Designing a nanobody against a FecR N-terminal domain protein

A tryptophan, with its broad indole ring, sits on a helical face of the target, a FecR N-terminal domain-containing protein from Stenotrophomonas. The site around it mixes hydrophobic and charged helix residues with acidic ones from a loop near the end of the chain. The binder is a nanobody of 118 residues. All structures and outcomes here are model predictions, and none has been checked by experiment.

The target sequence, possibly one domain of the protein, is: MPATAHQQAEFRFARESLARLWRSDMRQAERWARYDLIREHLVRQWPAQATRIDCMMLDWVSALRHPAPPAEATDTVRADPDCAK

The starting nanobody is: QVQLQESGGGLVQAGGSLRLSCAASGTTSSILSYGWYRQAPGKEREFVATIFSNGIIDYADSVKGRFTISRDNAKNTVYLQMNSLKPEDTAVYYCAVRPRTAAGARYWGQGTQVTVSS

A model of the two together, with the target as the first chain:
Amino acid sequence: MPATAHQQAEFRFARESLARLWRSDMRQAERWARYDLIREHLVRQWPAQATRIDCMMLDWVSALRHPAPPAEATDTVRADPDCAK
Amino acid sequence: QVQLQESGGGLVQAGGSLRLSCAASGTTSSILSYGWYRQAPGKEREFVATIFSNGIIDYADSVKGRFTISRDNAKNTVYLQMNSLKPEDTAVYYCAVRPRTAAGARYWGQGTQVTVSS
């Protein structure tokens, strides 16, 4: 398989896994512990992309925590500058 | 290479307050996340609070409403304000820091004891 197709599949699986974590009734400590496991799985495969992976995962979690955009979520200036697109 | 210095622990009566601090040094990178964890004797280390560079703040259910995490990015320092303390909050409290390095490693402090007497 091309490396790009493999990474796309892994990122899609990670996003779906995070969505299941945040839809469940589990304790927040369990969600963040499982978040860390998913992060380590991705970073171990692409260690040079650790910042990209962290930015994507935090964006996904932010959207899952606030599915309707609050007013503060529309502030583009307060985004993490290392993650700005 | 990152060094963490925790402070602010101690003995306090139930209902009291403490403020923990943790200063990170030894990195030129910005900090992706700060966290507070705790470990009581005979138990696993458990999550207490986290604050991320993008503004995400979250807490364990057991401390929500009583504890407040905050940071000072100029000093690379994280704080935990602990109010309405209970005996079950007794534990060694650890700060954790993840700087924005290529490895993305998480660093842990040595811990500070918090003891809440009834």

Numbering runs sequentially along each chain and follows no antibody scheme. Every replacement is made in the nanobody, and each candidate is built on and compared with the running best, which at first is the starting design.

What is the predicted effect on binding of asparagine 54 to leucine with isoleucine 57 to phenylalanine? Negative. In the starting design, CDR2 rests Asn54 against the target's Leu58, while the backbone of Ile57 hydrogen-bonds to the target's Arg65. Leucine might seem a natural partner for another leucine, but the candidate has no reliable bound structure, and neither replacement can be singled out. Both are dropped.

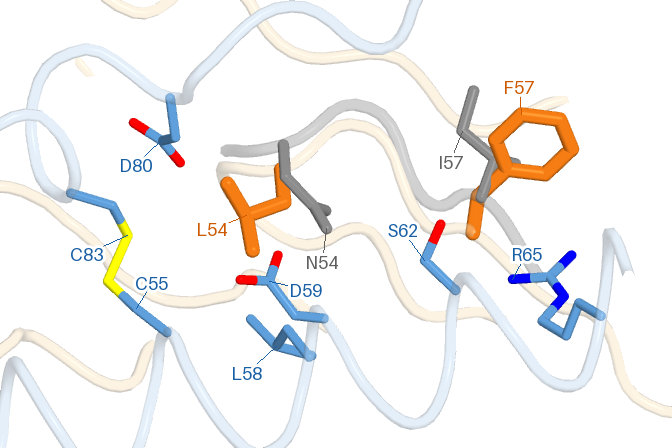
Asparagine 54 to leucine and isoleucine 57 to phenylalanine, with old side chains in gray, new ones in orange and target residues, including Leu58, Ser62 and Arg65, in blue. These views use one predicted model apiece and draw its polar contacts as dashes; the text goes by what most predictions agree on, which may be fewer bonds.

Is a candidate with serine 53 to aspartate and isoleucine 56 to valine expected to bind less well than the running best? Yes, weaker binding is predicted. Ser53 hydrogen-bonds to the target's Asp80, and Ile56 nestles among the target's Trp32, Val61, Ser62 and Arg65. Aspartate could repel Asp80, and valine could underfill the space, but the candidate's placement is too uncertain to confirm either idea. The pair is discarded.

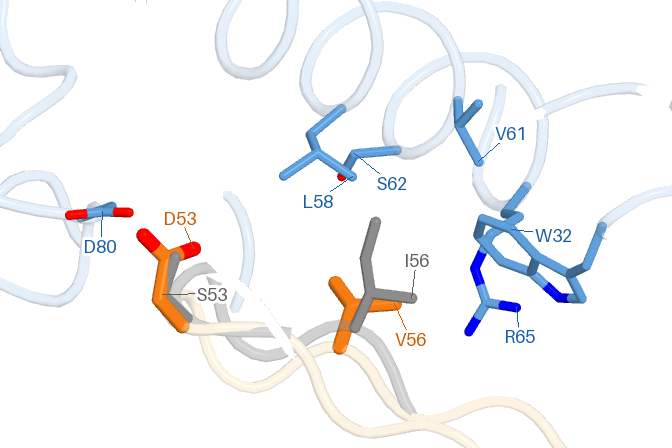
Serine 53 to aspartate and isoleucine 56 to valine, laid onto the earlier design's pose beside target Trp32, Val61, Arg65 and Asp80.

Is the predicted effect on affinity of aspartate 58 to tyrosine with tyrosine 59 to serine positive, negative or null? Negative. The nanobody's Asp58 hydrogen-bonds to the target's Gln28 and Trp32 and forms a salt bridge with its Arg65, whereas Tyr59 only grazes Gln28. Losing the carboxylate is the likelier cause, though the replacements come together and leave no dependable complex to inspect. Neither is kept.

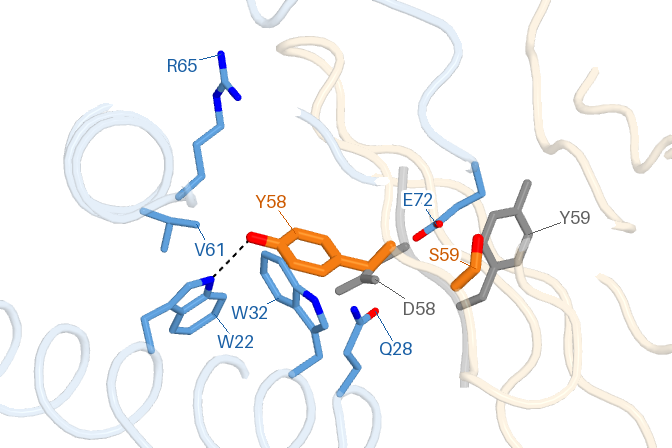
Aspartate 58 to tyrosine and tyrosine 59 to serine, near target Gln28, Trp32 and Arg65.

How, is serine 30 to glutamate with glycine 104 to aspartate expected to change binding? It is predicted to erode binding. Ser30 in CDR1 hydrogen-bonds to the target's Asp82, and Gly104 in CDR3 brushes the target's Arg39. Glutamate may put like charges side by side, and aspartate may restrict a flexible loop. With the binding mode unresolved, these remain guesses, and the starting design stays.

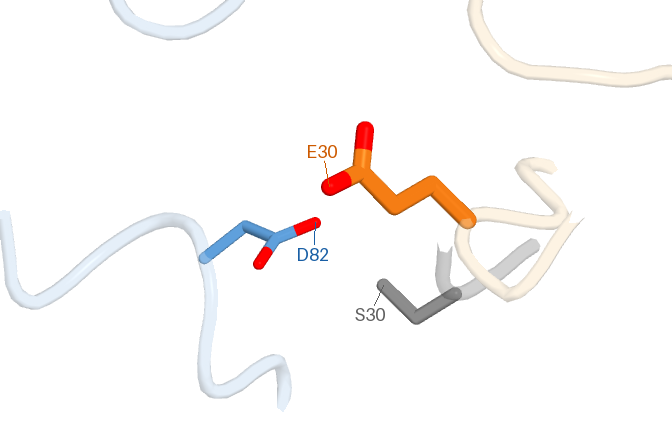
Serine 30 to glutamate, with target Asp82.

What is the modelled effect of isoleucine 56 to tyrosine with arginine 100 to isoleucine? Negative. The candidate puts a large ring into the snug position beside the target's Trp32 and removes the charge with which CDR3's Arg100 pairs with the target's Asp80 and Asp82. Either could matter, and no trustworthy arrangement emerges to separate them. Both are set aside.

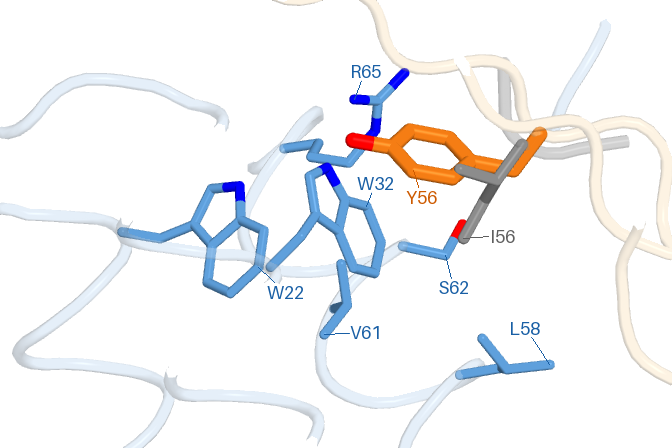
Isoleucine 56 to tyrosine, laid onto the earlier design's pose among target Trp22, Trp32, Leu58, Val61 and Arg65.

Is arginine 100 to lysine expected to weaken binding relative to the running best? No; much better binding is predicted. Arg100 forms salt bridges with both Asp80 and Asp82 of the target. Lys100 retains the bridge to Asp80 and still lies against Asp82, but no longer pairs with its charge. The slimmer tip of lysine may fit this loop more easily, though the contacts alone do not explain so large a gain. This candidate becomes the running best.

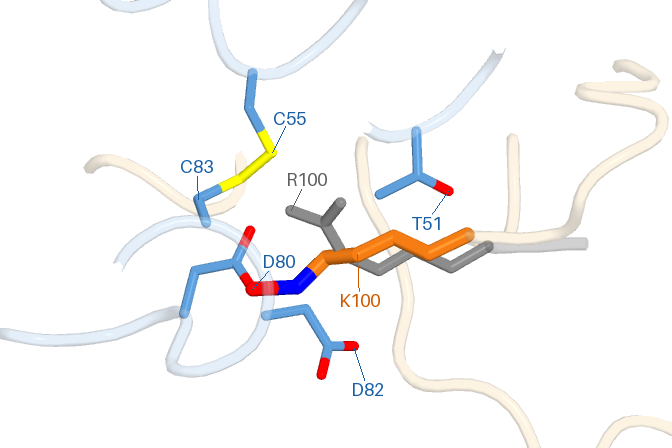
Arginine 100 to lysine, with target Thr51, Asp80, Asp82 and Cys83.

Is the computed effect of alanine 102 to valine on affinity positive, negative or null? Negative. Ala102 lies in CDR3 at the rim of the interface, just reaching the target's Pro47 and Ala50. Val102 instead skims the target's Arg39 and gains no firm contact. Branching close to the backbone may disturb the shape of the loop, and alanine stays.

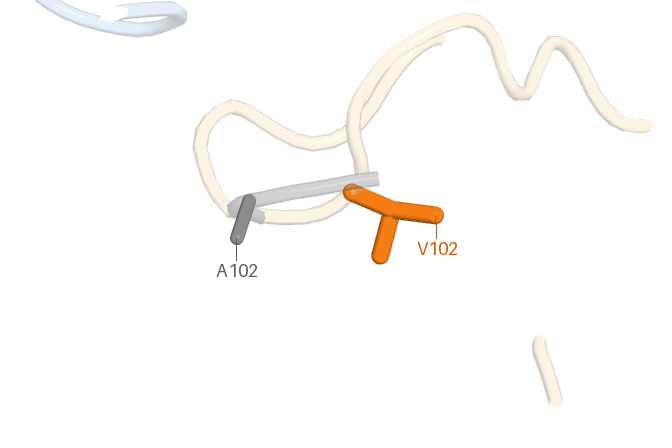
Alanine 102 to valine, with the old binder laid onto the new pose and no target residue close enough to draw.

How is phenylalanine 52 to isoleucine predicted to change binding? It erodes the modelled binding sharply. Phe52 in CDR2 presses against the target's Trp32 and Leu58, and Ile52 touches the same residues. Having the same neighbours does not guarantee the same fit: a flat aromatic ring probably covers this hydrophobic surface better than a smaller, branched chain. Phenylalanine is retained.

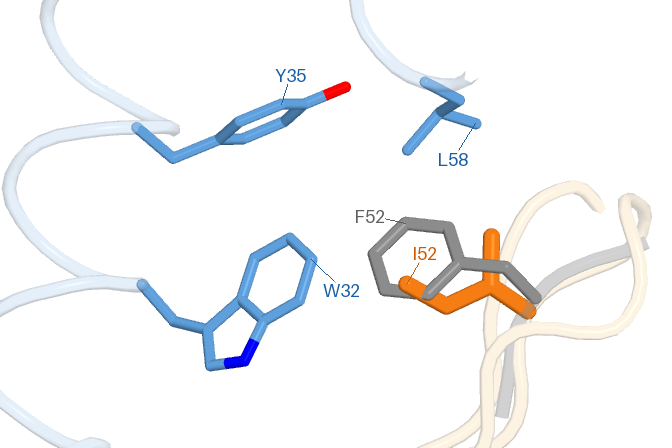
Phenylalanine 52 to isoleucine, against target Trp32, Tyr35 and Leu58.

What is the predicted effect of alanine 102 to serine on binding? Neutral. Like valine, serine trades the faint contacts with the target's Pro47 and Ala50 for a faint one with Arg39. That shift therefore seems not to explain the penalty for valine, which points more to size or shape. The running best is unchanged.

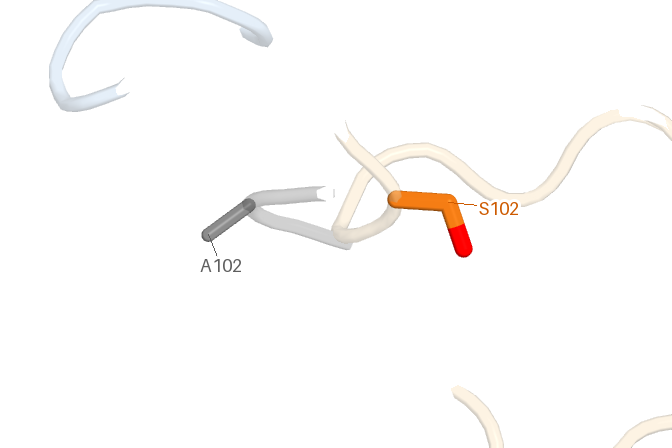
Alanine 102 to serine, with the old binder laid onto the new pose and no target residue within drawing range.

Is the alanine 102 to isoleucine candidate predicted to bind less well than the running best? Yes, much weaker binding is expected. Alanine's light touch on the target's Pro47 and Ala50 gives way to a complex that cannot be modelled with confidence. With serine tolerated, valine unfavourable and isoleucine more so, the position appears to need a small, unbranched residue. Alanine remains.

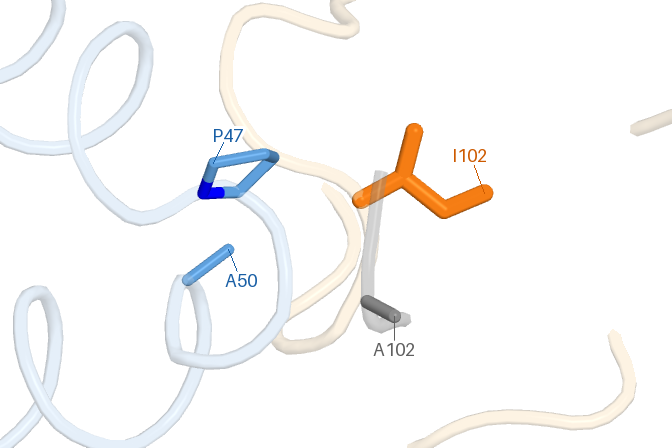
Alanine 102 to isoleucine, laid onto the earlier design's pose near target Pro47 and Ala50.

Is the predicted effect on affinity of serine 33 to arginine with serine 53 to isoleucine positive, negative or null? Strongly positive. Ser33 in CDR1 has no stable partner, whereas Arg33 reaches the target's Asp36 and forms a salt bridge. At position 53, a hydrogen bond to the target's Asp80 gives way to nonpolar contact with its Cys83. The nanobody's Phe52 also gains the target's Tyr35, and Lys100 settles against Cys83 while losing its bridge to Asp80. The new charge pair and added packing plausibly outweigh the losses, but this candidate cannot apportion the credit. Both replacements join Lys100 in the running best.

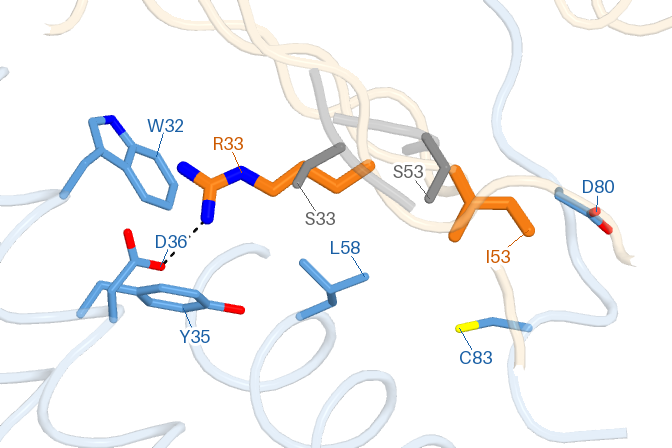
Serine 33 to arginine and serine 53 to isoleucine, with target Tyr35, Asp36, Asp80 and Cys83.

How is alanine 103 to asparagine expected to change binding? It leaves predicted binding about as it is. Ala103 in CDR3 makes only glancing contact with the target's Pro47 and Ala50, and Asn103 keeps a trace of the latter. An amide at this edge seems to find little to gain or disturb, and it is not adopted.

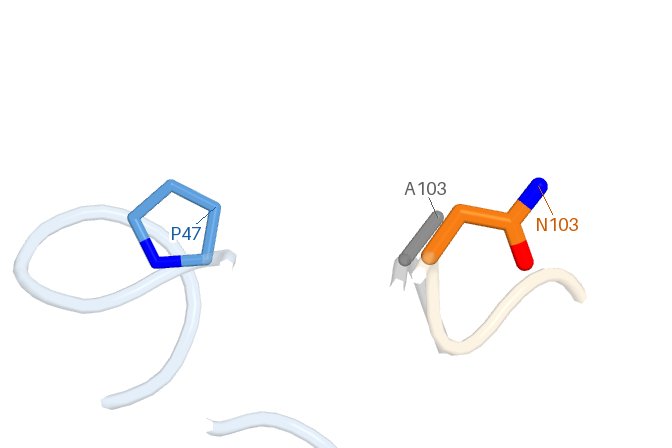
Alanine 103 to asparagine, near target Pro47.

What, is the computed effect of lysine 100 to leucine on binding? Neutral. In the running best, Lys100 lies along the target's Thr51 and Cys83 and hydrogen-bonds to the backbone of Asp82 and Cys83. Leu100 gives up those bonds but sits against Asp82 and Cys83, while the nanobody's Ile56 loses touch with the target's Val61. Packing can apparently stand in for the polar contacts, so a positive charge is dispensable in this setting. Lysine stays, as leucine offers no gain.

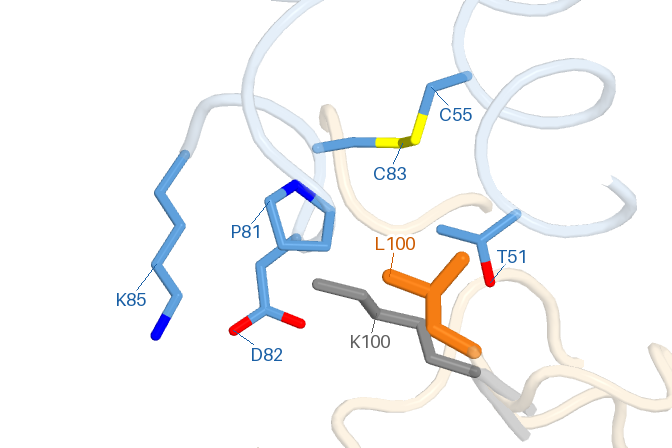
Lysine 100 to leucine, among target Thr51, Asp82, Cys83 and Lys85.

Is leucine 32 to alanine with tyrosine 59 to tryptophan expected to give poorer binding than the running best? Yes, far weaker binding is predicted. The nanobody's Leu32, in CDR1, leans on the target's Asp54 and Leu58, while Tyr59 scarcely reaches the target's Gln28. Alanine could leave a gap and tryptophan could crowd the edge, but the candidate yields no convincing complex, and the cause stays open. Both are dropped.

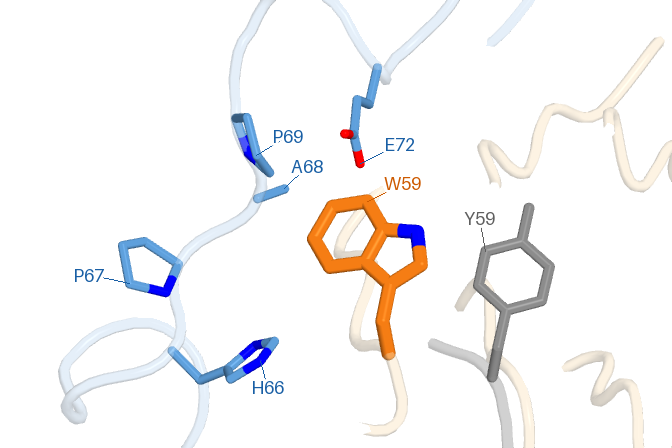
Tyrosine 59 to tryptophan, near target His66, Pro67, Pro69 and Glu72.

Is the modelled effect of phenylalanine 52 to leucine on affinity positive, negative or null? Negative. Phe52 now spans the target's Trp32, Tyr35 and Leu58, and Leu52 fails to reach Tyr35. The neighbours shift as well: Ile53 leaves the target's Cys83, Asn54 exchanges packing on the target's Leu58 for a hydrogen bond to its backbone, and Arg33 comes to rest on Trp32. Since both aliphatic substitutes fall short, hydrophobicity alone seems insufficient, and the ring is kept.

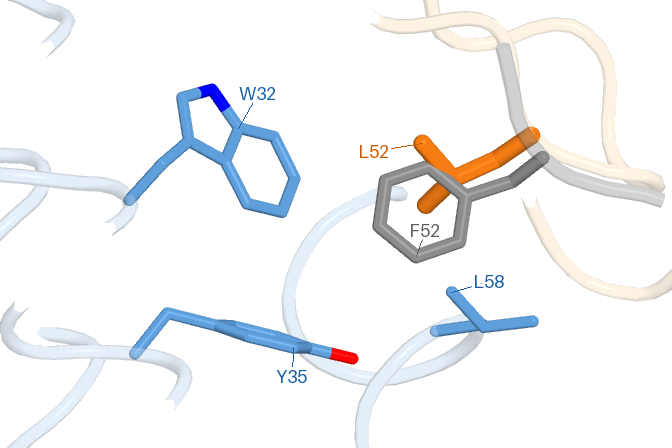
Phenylalanine 52 to leucine, against target Trp32, Tyr35 and Leu58.

How is isoleucine 53 to glutamine predicted to change binding? It erodes the computed binding. Ile53 sits firmly against the target's Cys83, whereas Gln53 only brushes Leu58, Asp80 and Cys83. The nanobody's Lys100 also leaves Cys83 and forms salt bridges with the target's Asp80 and Asp82. Those bridges do not rescue the candidate, which suggests that nonpolar contact at Cys83 is worth more than exposed charge pairs that compete with water. Isoleucine stays.

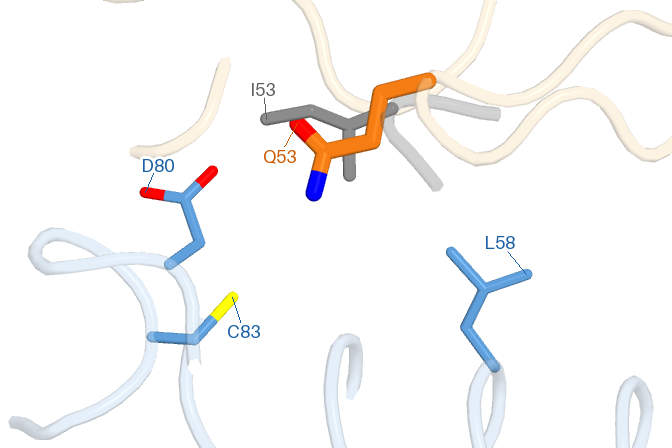
Isoleucine 53 to glutamine, with target Leu58, Asp80 and Cys83.

What is the expected effect of isoleucine 56 to tryptophan on binding? Strongly negative. Compared with Ile56, Trp56 adds contacts with the target's Trp22 and Leu58 and gives up Ser62. However, the target's Arg65 loses both its hydrogen bond to the backbone of Ile57 and its salt bridge with the nanobody's Asp58, and Lys100 slips off the target's Cys83. The bulky ring appears to buy its own contacts by displacing its neighbours, and it is not carried forward.

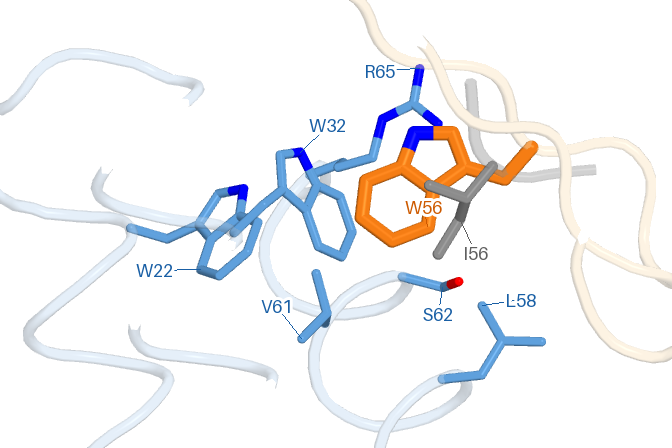
Isoleucine 56 to tryptophan, among target Trp22, Trp32, Leu58, Val61 and Arg65.

Is a candidate with isoleucine 51 to valine and aspartate 58 to leucine predicted to bind less well than the running best? Yes, much weaker binding is expected. Ile51 has no lasting contact with the target, but leucine at 58 cannot reproduce aspartate's bonds to the target's Gln28, Trp32 and Arg65. Both candidates that remove this aspartate fare worse and lack a well-defined complex, which implicates it, although each carries a second replacement. The running best stands.

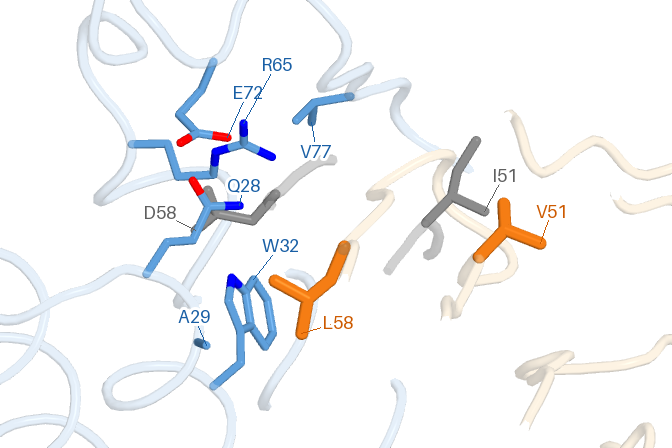
Isoleucine 51 to valine and aspartate 58 to leucine, near target Gln28, Trp32 and Arg65.

The best design overall carries serine 33 to arginine, serine 53 to isoleucine and arginine 100 to lysine. It is predicted to bind far better than the starting nanobody, and its interface is modelled with confidence.

Its sequence is: QVQLQESGGGLVQAGGSLRLSCAASGTTSSILRYGWYRQAPGKEREFVATIFINGIIDYADSVKGRFTISRDNAKNTVYLQMNSLKPEDTAVYYCAVRPKTAAGARYWGQGTQVTVSS

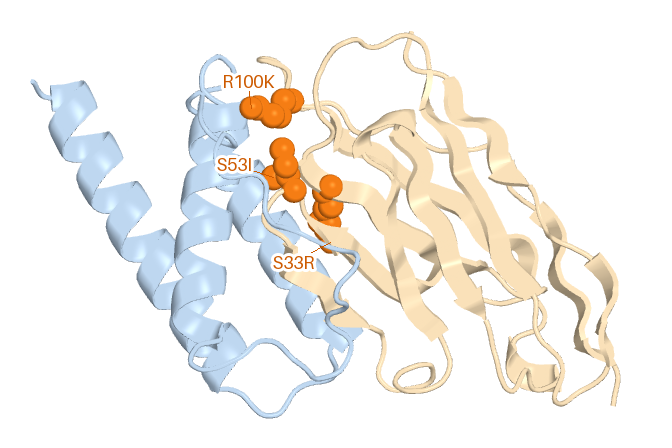
The whole final complex, with the target in pale blue, the nanobody in pale orange and the side chains that differ from the start as orange spheres.

The predictions favor a closely fitted hydrophobic centre around the target's Trp32 and Leu58. The nanobody supplies it with an aromatic ring at 52 and a medium-sized isoleucine at 56, supported by Leu32, Asn54 and the framework's Phe47. Beside these, they favor keeping Asp58, whose carboxylate ties together the target's Gln28, Trp32 and Arg65, along with the backbone bond from position 57 to Arg65.

Farther out, they favor positive charge facing the target's Asp36, supplied by Arg33 and Arg106, though Arg33 is never tried alone. At the target's Cys83 they favor nonpolar packing, with isoleucine at 53 and lysine or leucine at 100, over salt bridges to the nearby aspartates. They weigh against aliphatic substitutes at 52, glutamine at 53, tryptophan at 56 and branched residues at 102, and, less certainly, against acidic side chains facing the target's Asp80 and Asp82.